# Mutating a nanobody against a Runella LytTR-type domain

The target was an HTH LytTR-type domain-containing protein from Runella. The binding site spanned a short strand, the loop leading into it, and the C-terminal helix and tail.

Target sequence: MTPMILFTLTTFESGQYVDFEKVVCITGDGNYSFIHLVDGQKLLVSKCLEQLELRLPPSQFLRIHKRYLINLRFVESIFPKQIKLTDGKVYAVARRRWPSVHSYFKQNSRR

Starting nanobody (VHH): QVQLQESGGGLVQAGGSLRLSCTTSGRDGWILALSWFRQAPGEEREFVGAIRTLVPTTYYADSVKGRFTISRDNAKNTFYLQMNSLKTEDTAVYYCAASERARDLTREERYKYWGQGTQVTVSS

Computed backbone of the complex, before any changes:
Amino acid sequence: MTPMILFTLTTFESGQYVDFEKVVCITGDGNYSFIHLVDGQKLLVSKCLEQLELRLPPSQFLRIHKRYLINLRFVESIFPKQIKLTDGKVYAVARRRWPSVHSYFKQNSRR
Amino acid sequence: QVQLQESGGGLVQAGGSLRLSCTTSGRDGWILALSWFRQAPGEEREFVGAIRTLVPTTYYADSVKGRFTISRDNAKNTFYLQMNSLKTEDTAVYYCAASERARDLTREERYKYWGQGTQVTVSS
């Protein structure tokens, strides 16, 4: 049985395919980034967070901090200026970004 | 505090269809998951289906897959359970539930807010 090719595959580095629906979040560290996978693996890529963000669907990935790009699929809880993902970790939302991030969640939550 | 109110229950013949509605209201918290559970007399409450709110994805119990469909109308703060090809074993009180957490969607203890329930009776 031939594996089905999914539109969720993307490349961050040449010759590497990553299923972005398996990406929990991406953290930036200067000129490189760590891609955090659902199975606990981390992939190091030689691209900054801004470059990786451009390769991902904006309907699923949200920039919450200079250093954090999160996959909305893995949001577990929302707190003031903080978001907990299913990896058990809490990620800070930058103070300047919180109003727009809060508005984004409100729009999608329909309160 | 979030409040939930079910409607649309009733009596229907086997093979028939019924659509349940659950209206959400309230001023606090973020609803990240919405679900339906059901309980037949003398049995434990069981998971029927759920929908995640941020990236809408539906999830169903095996016993209802292909027959039941969850949908949501964000403008009306309402989500629905469309039940088709109903069987007598679908007879139960149906509850909608909501959680401020989006994890373990099949487990009733993950849901903080519950409706009062609506009776669905499927006659042979």

All structures and outcomes here were computed from predicted interfaces, not measured. Numbering runs sequentially along each chain rather than following an antibody scheme. Each round began from the parent sequence, meaning the best design so far.

## Round 1: T57I

Binder T57, in CDR2, had no consistent contact with the target. In this model, T57I appeared to leave the nanobody better at binding, and it was kept.

Both I57 and binder R52 now rested against target R73. Isoleucine probably offered a nonpolar surface for that arginine's hydrocarbon stem.

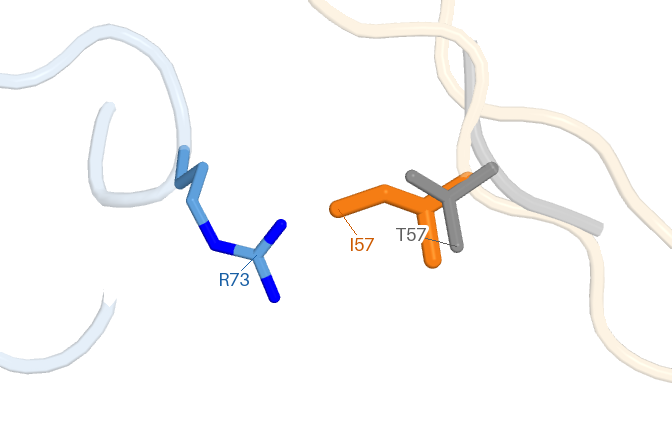
T57I beside target R73, with the old side chain in gray, the new one in orange and the target in blue. Only one of the repeated predictions is pictured each time, with dashes for its possible hydrogen bonds; some don't hold up in repeat predictions, and the text doesn't count them.

## Round 2: T53H

Binder T53, in CDR2, only grazed target N108. Carrying T53H, the binder was predicted to attach less firmly, so threonine stayed.

Histidine hydrogen-bonded to the backbone of target N108 and S109 and leaned on S109, but binder R52 lost its packing against target R73. The larger ring may have shifted CDR2, costing more than the new bonds returned.

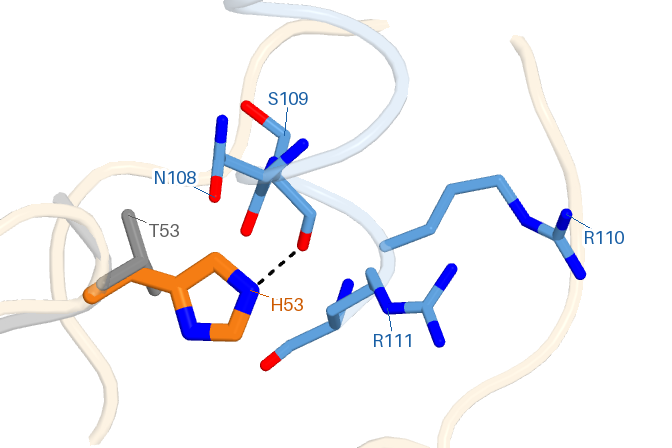
T53H with target N108, S109, R110 and R111.

## Round 3: R52D

Binder R52, in CDR2, lay against target R73 and hydrogen-bonded to its backbone. With R52D in place, predicted binding was far weaker than for the parent sequence, and the mutation was dropped.

The variant could not be placed reliably on the target. A plausible reason is that aspartate is short and cannot donate a hydrogen bond to a backbone carbonyl.

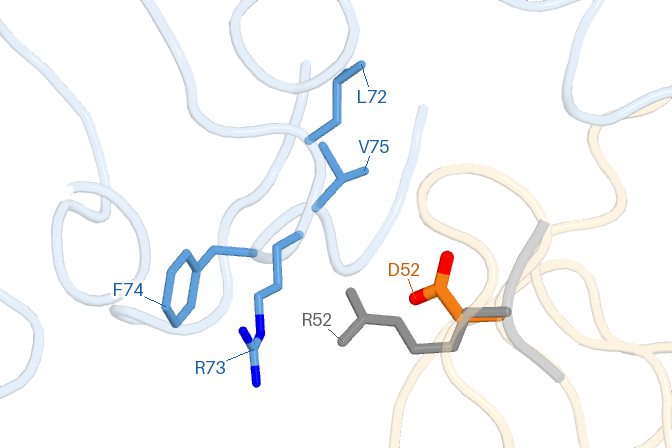
R52D with target L72, R73, F74 and V75.

## Round 4: G26E+L32G

In the binder's CDR1, G26 brushed target R111, while L32 sat against target S77 and I78. The G26E+L32G variant seemed, in the model, to bind far less strongly than the parent sequence and was discarded.

No dependable binding arrangement emerged. Removing leucine's cover over the target strand was a likely cause, although this round could not separate the two mutations.

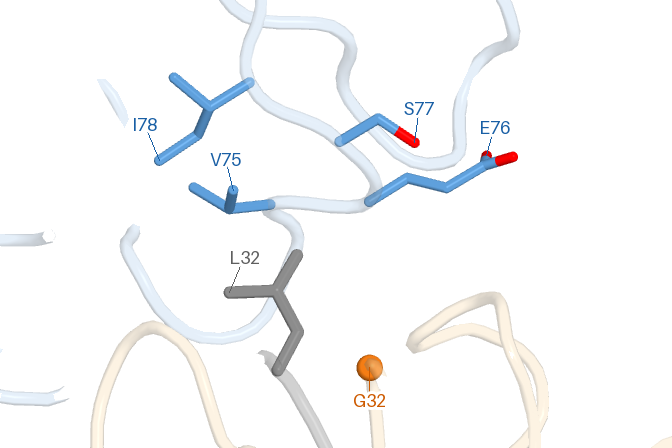
L32G with target V75, E76, S77 and I78.

## Round 5: R27L

Binder R27, in CDR1, hydrogen-bonded to the backbone of target S109 and lay against the similarly charged target R110. R27L rendered the binder neither more nor less potent in predicted binding, so arginine stayed.

Leucine only skimmed target R110. Losing a hydrogen bond and relieving charge repulsion may have roughly cancelled.

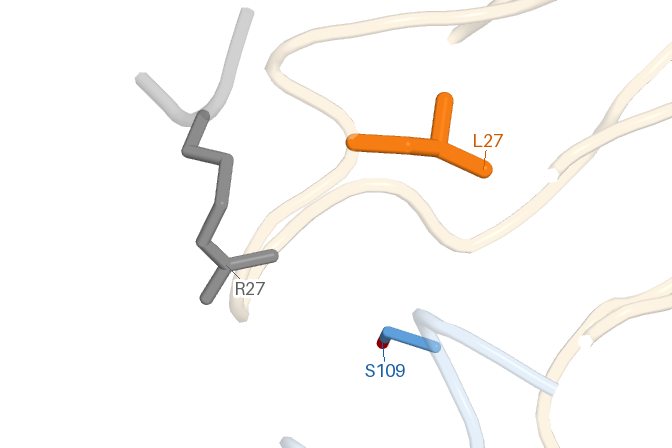
R27L near target S109, with the old binder superimposed on the new pose.

## Round 6: G26W

Binder G26 made only glancing contact with target R111. In this model, G26W appeared to leave binding no better or worse, and it was not kept.

Tryptophan settled against target S109 and R110. Contact so near the chain's end, which may be mobile, perhaps had little to offer.

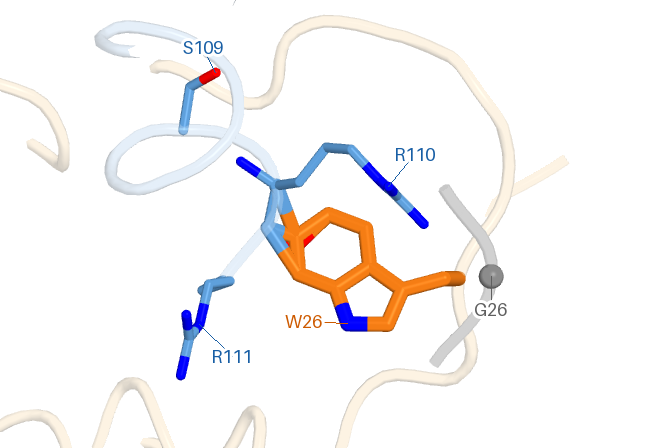
G26W with target S109, R110 and R111.

## Round 7: R101N

Binder R101, in CDR3, lightly touched target E76 and S77. Carrying R101N, the binder was expected to attach about as firmly, and the parent sequence stood.

Asparagine formed a hydrogen bond to target S77. Such a bond may simply replace one to water, giving little net gain.

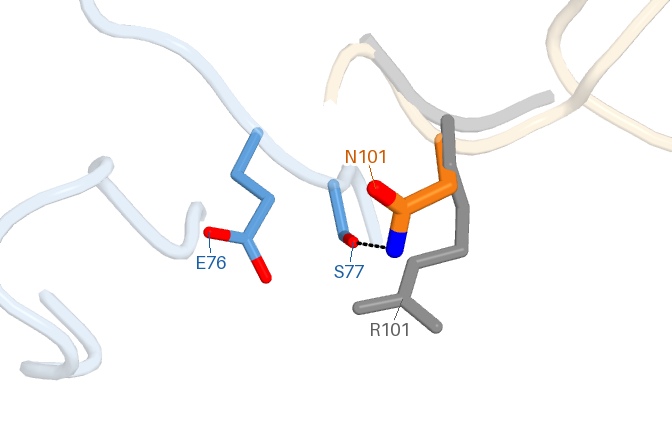
R101N with target E76 and S77.

## Round 8: W30L

Binder W30, in CDR1, spanned I78 on the target's strand and H102, F105 and K106 on its helix. With W30L in place, computed binding was about the same as for the parent sequence, which went on unchanged.

Leucine retained target I78, F105 and K106, exchanging H102 for S109. This suggested that a smaller hydrophobic side chain could do the indole's job.

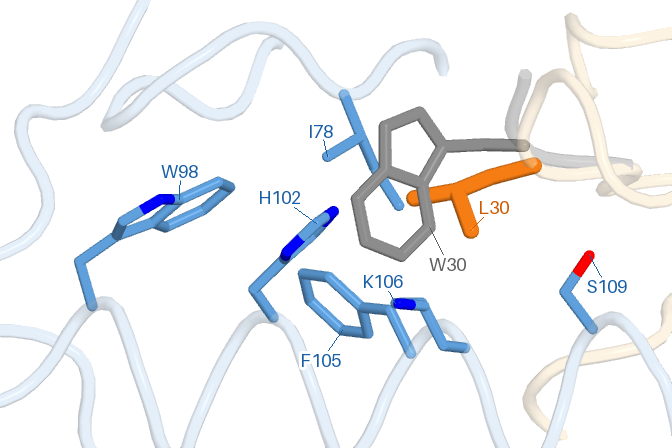
W30L with target I78, W98, H102, F105, K106 and S109.

## Round 9: R52K

Binder R52 held target R73 through packing and a hydrogen bond to its backbone. The R52K variant seemed, by prediction, to bind more strongly, and it became the parent sequence.

Lysine preserved the hydrogen bond but lost the packing. A long, positive donor apparently suited this spot, though the contacts did not explain lysine's advantage.

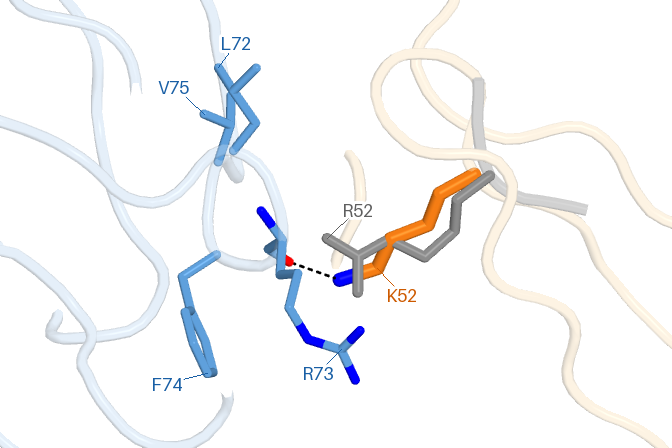
R52K with target L72, R73, F74 and V75.

## Round 10: W30T+I57Q

Binder W30 contacted target I78, H102, F105 and K106, and binder I57 rested on target R73. W30T+I57Q rendered the binder less potent in modelled binding, and neither mutation was kept.

Threonine retained only target I78 and F105, while glutamine stayed against target R73 and added a hydrogen bond to it. Both mutations put more polar groups at packing sites, so either or both could have been responsible.

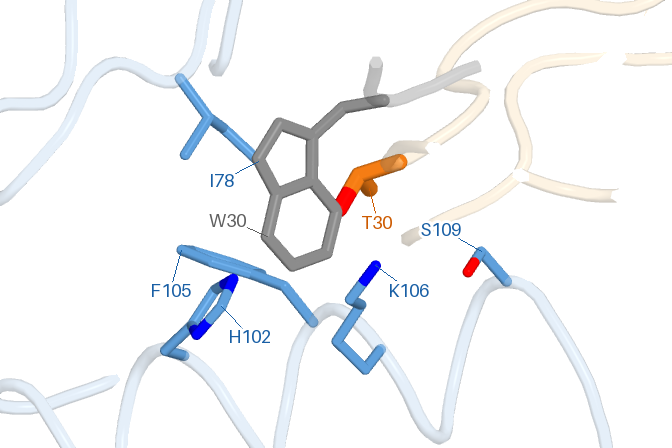
W30T with target I78, H102, F105, K106 and S109.

## Round 11: L32N

Binder L32 covered S77 and I78 on the target strand. In this model, L32N appeared to leave the nanobody far worse at binding, so leucine stayed.

The predicted complex was too uncertain to assign contacts. Asparagine is near leucine in size but polar, which suggested that this position needed hydrophobic character, consistent with round 4.

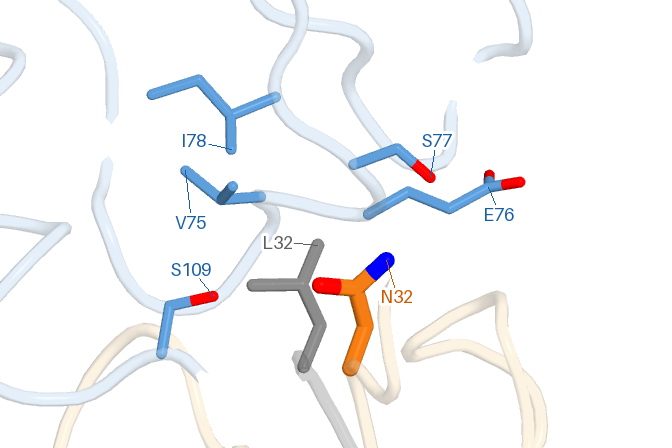
L32N with target V75, E76, S77, I78 and S109.

## Round 12: R101T

In the current parent sequence, binder R101 formed a salt bridge with target E76 but also approached the positive target K84. Carrying R101T, the binder was predicted to attach with about equal firmness, and the mutation was left out.

Threonine only brushed target E76 and S77. Together with round 7, this suggested that the side chain here contributed little overall.

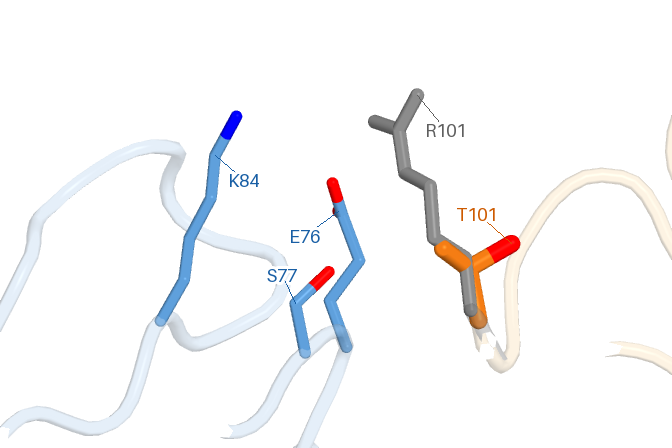
R101T with target E76, S77 and K84.

## Round 13: K52E

Binder K52 hydrogen-bonded to the backbone of target R73. With K52E in place, modelled binding was far weaker than for the parent sequence, so lysine stayed.

Glutamate made no lasting target contact. Like aspartate, it presumably faced a backbone carbonyl with a negative charge and no hydrogen to donate.

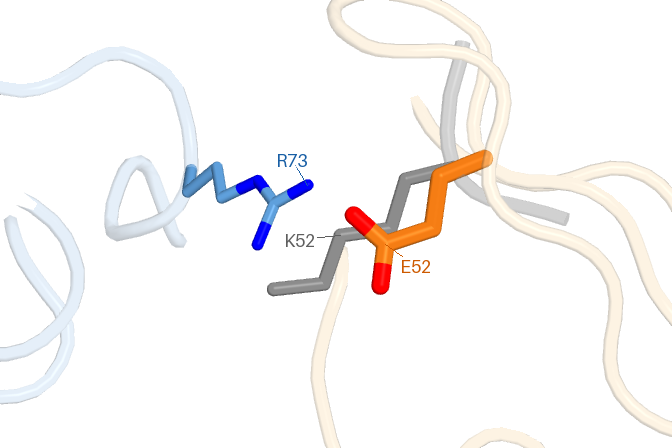
K52E with target R73.

## Round 14: R110E

The binder's own R110, in CDR3, had no regular contact with the target. The R110E variant seemed, in the model, to bind more strongly than the parent sequence and replaced it.

Glutamate made no regular contact either, and binder R103 lost its salt bridge to target E76, so the contacts did not explain the gain. Reducing positive charge opposite a basic site was one possibility.

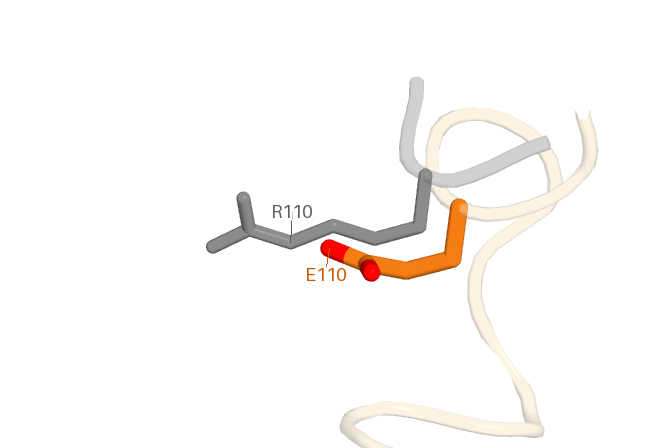
Binder R110E, with no target residue near enough to draw.

## Round 15: T53G

Binder T53 now rested against target S109. T53G rendered the binder far less potent in predicted binding and was dropped.

The model found no trustworthy placement for it. Since histidine also fared worse, threonine may have been the size that supported CDR2 without crowding it, whereas glycine may have loosened the loop.

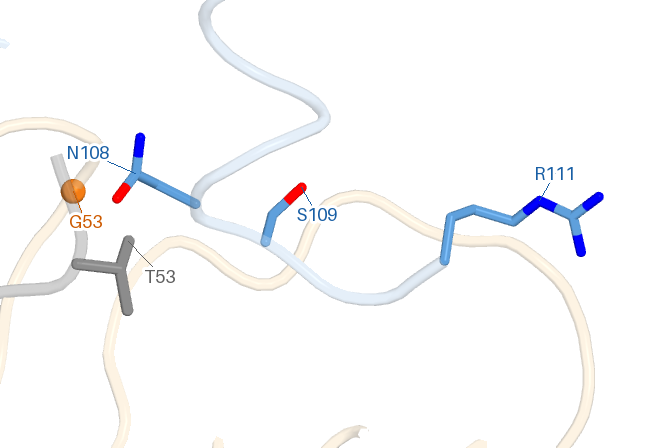
T53G with target N108, S109 and R111.

## Round 16: W30V+L54F

Binder W30 touched target I78, H102, F105 and K106, while binder L54, in CDR2, touched target L72, V75 and F105. In this model, W30V+L54F appeared to leave the nanobody better at binding, and both mutations were kept.

Valine retained target F105 and K106. Phenylalanine lay against target V75 and F105, and its backbone hydrogen-bonded to target Y104. Redistributing hydrophobic bulk around F105 may have improved the fit, but neither mutation was tested alone.

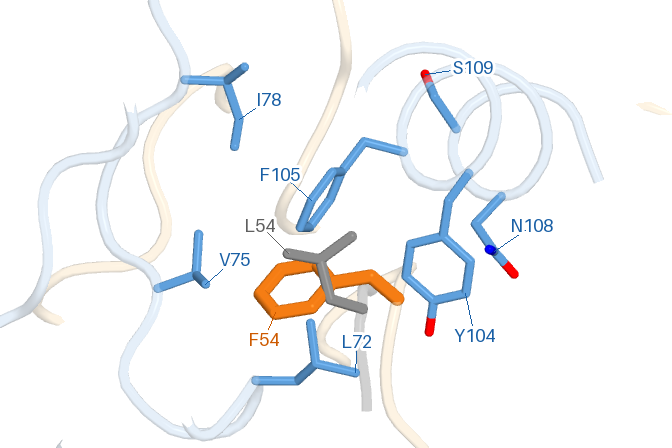
L54F with target L72, V75, I78, Y104, F105, N108 and S109.

## The resulting design

The best design carried W30V+R52K+L54F+T57I+R110E. Its predicted binding was far better than that of the starting nanobody, and its interface was modelled with confidence.

Final sequence: QVQLQESGGGLVQAGGSLRLSCTTSGRDGVILALSWFRQAPGEEREFVGAIKTFVPITYYADSVKGRFTISRDNAKNTFYLQMNSLKTEDTAVYYCAASERARDLTREEEYKYWGQGTQVTVSS

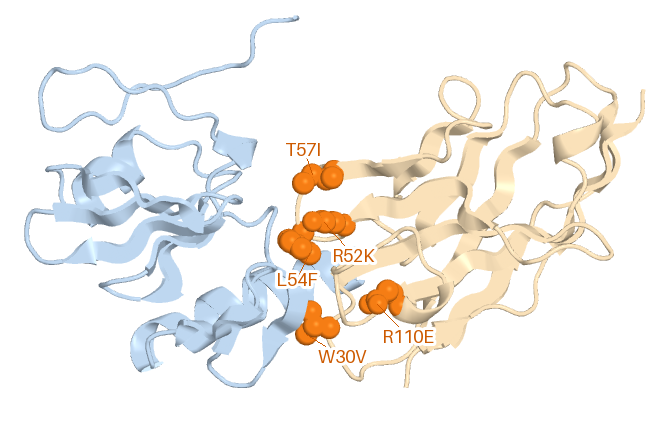
The whole final complex, with the target pale blue, the binder pale orange and side chains that differ from the start as orange spheres.

## What this target wants from a binder

The predictions favored hydrophobic cover across the target's strand and helix: binder L32 against target S77 and I78, and nonpolar residues at binder 30 and 54 around target F105, with valine and phenylalanine the best pair tried. At target R73, they favored a long positive donor at binder 52, preferably lysine, and isoleucine at binder 57. Threonine did best at binder 53, and glutamate beat arginine at binder 110, outside the contact surface.

The final model also paired the backbones of binder A102 and target E76, set binder V55 against target L72, and had binder framework R72 hydrogen-bonding to the target's C-terminal backbone. The importance of those contacts went untested.

The predictions argued against acidic residues at binder 52, a polar replacement for L32, and glycine or histidine at 53. Extra contacts alone were a poor guide, since those added at binder 26 and 101 left predicted binding about where it was.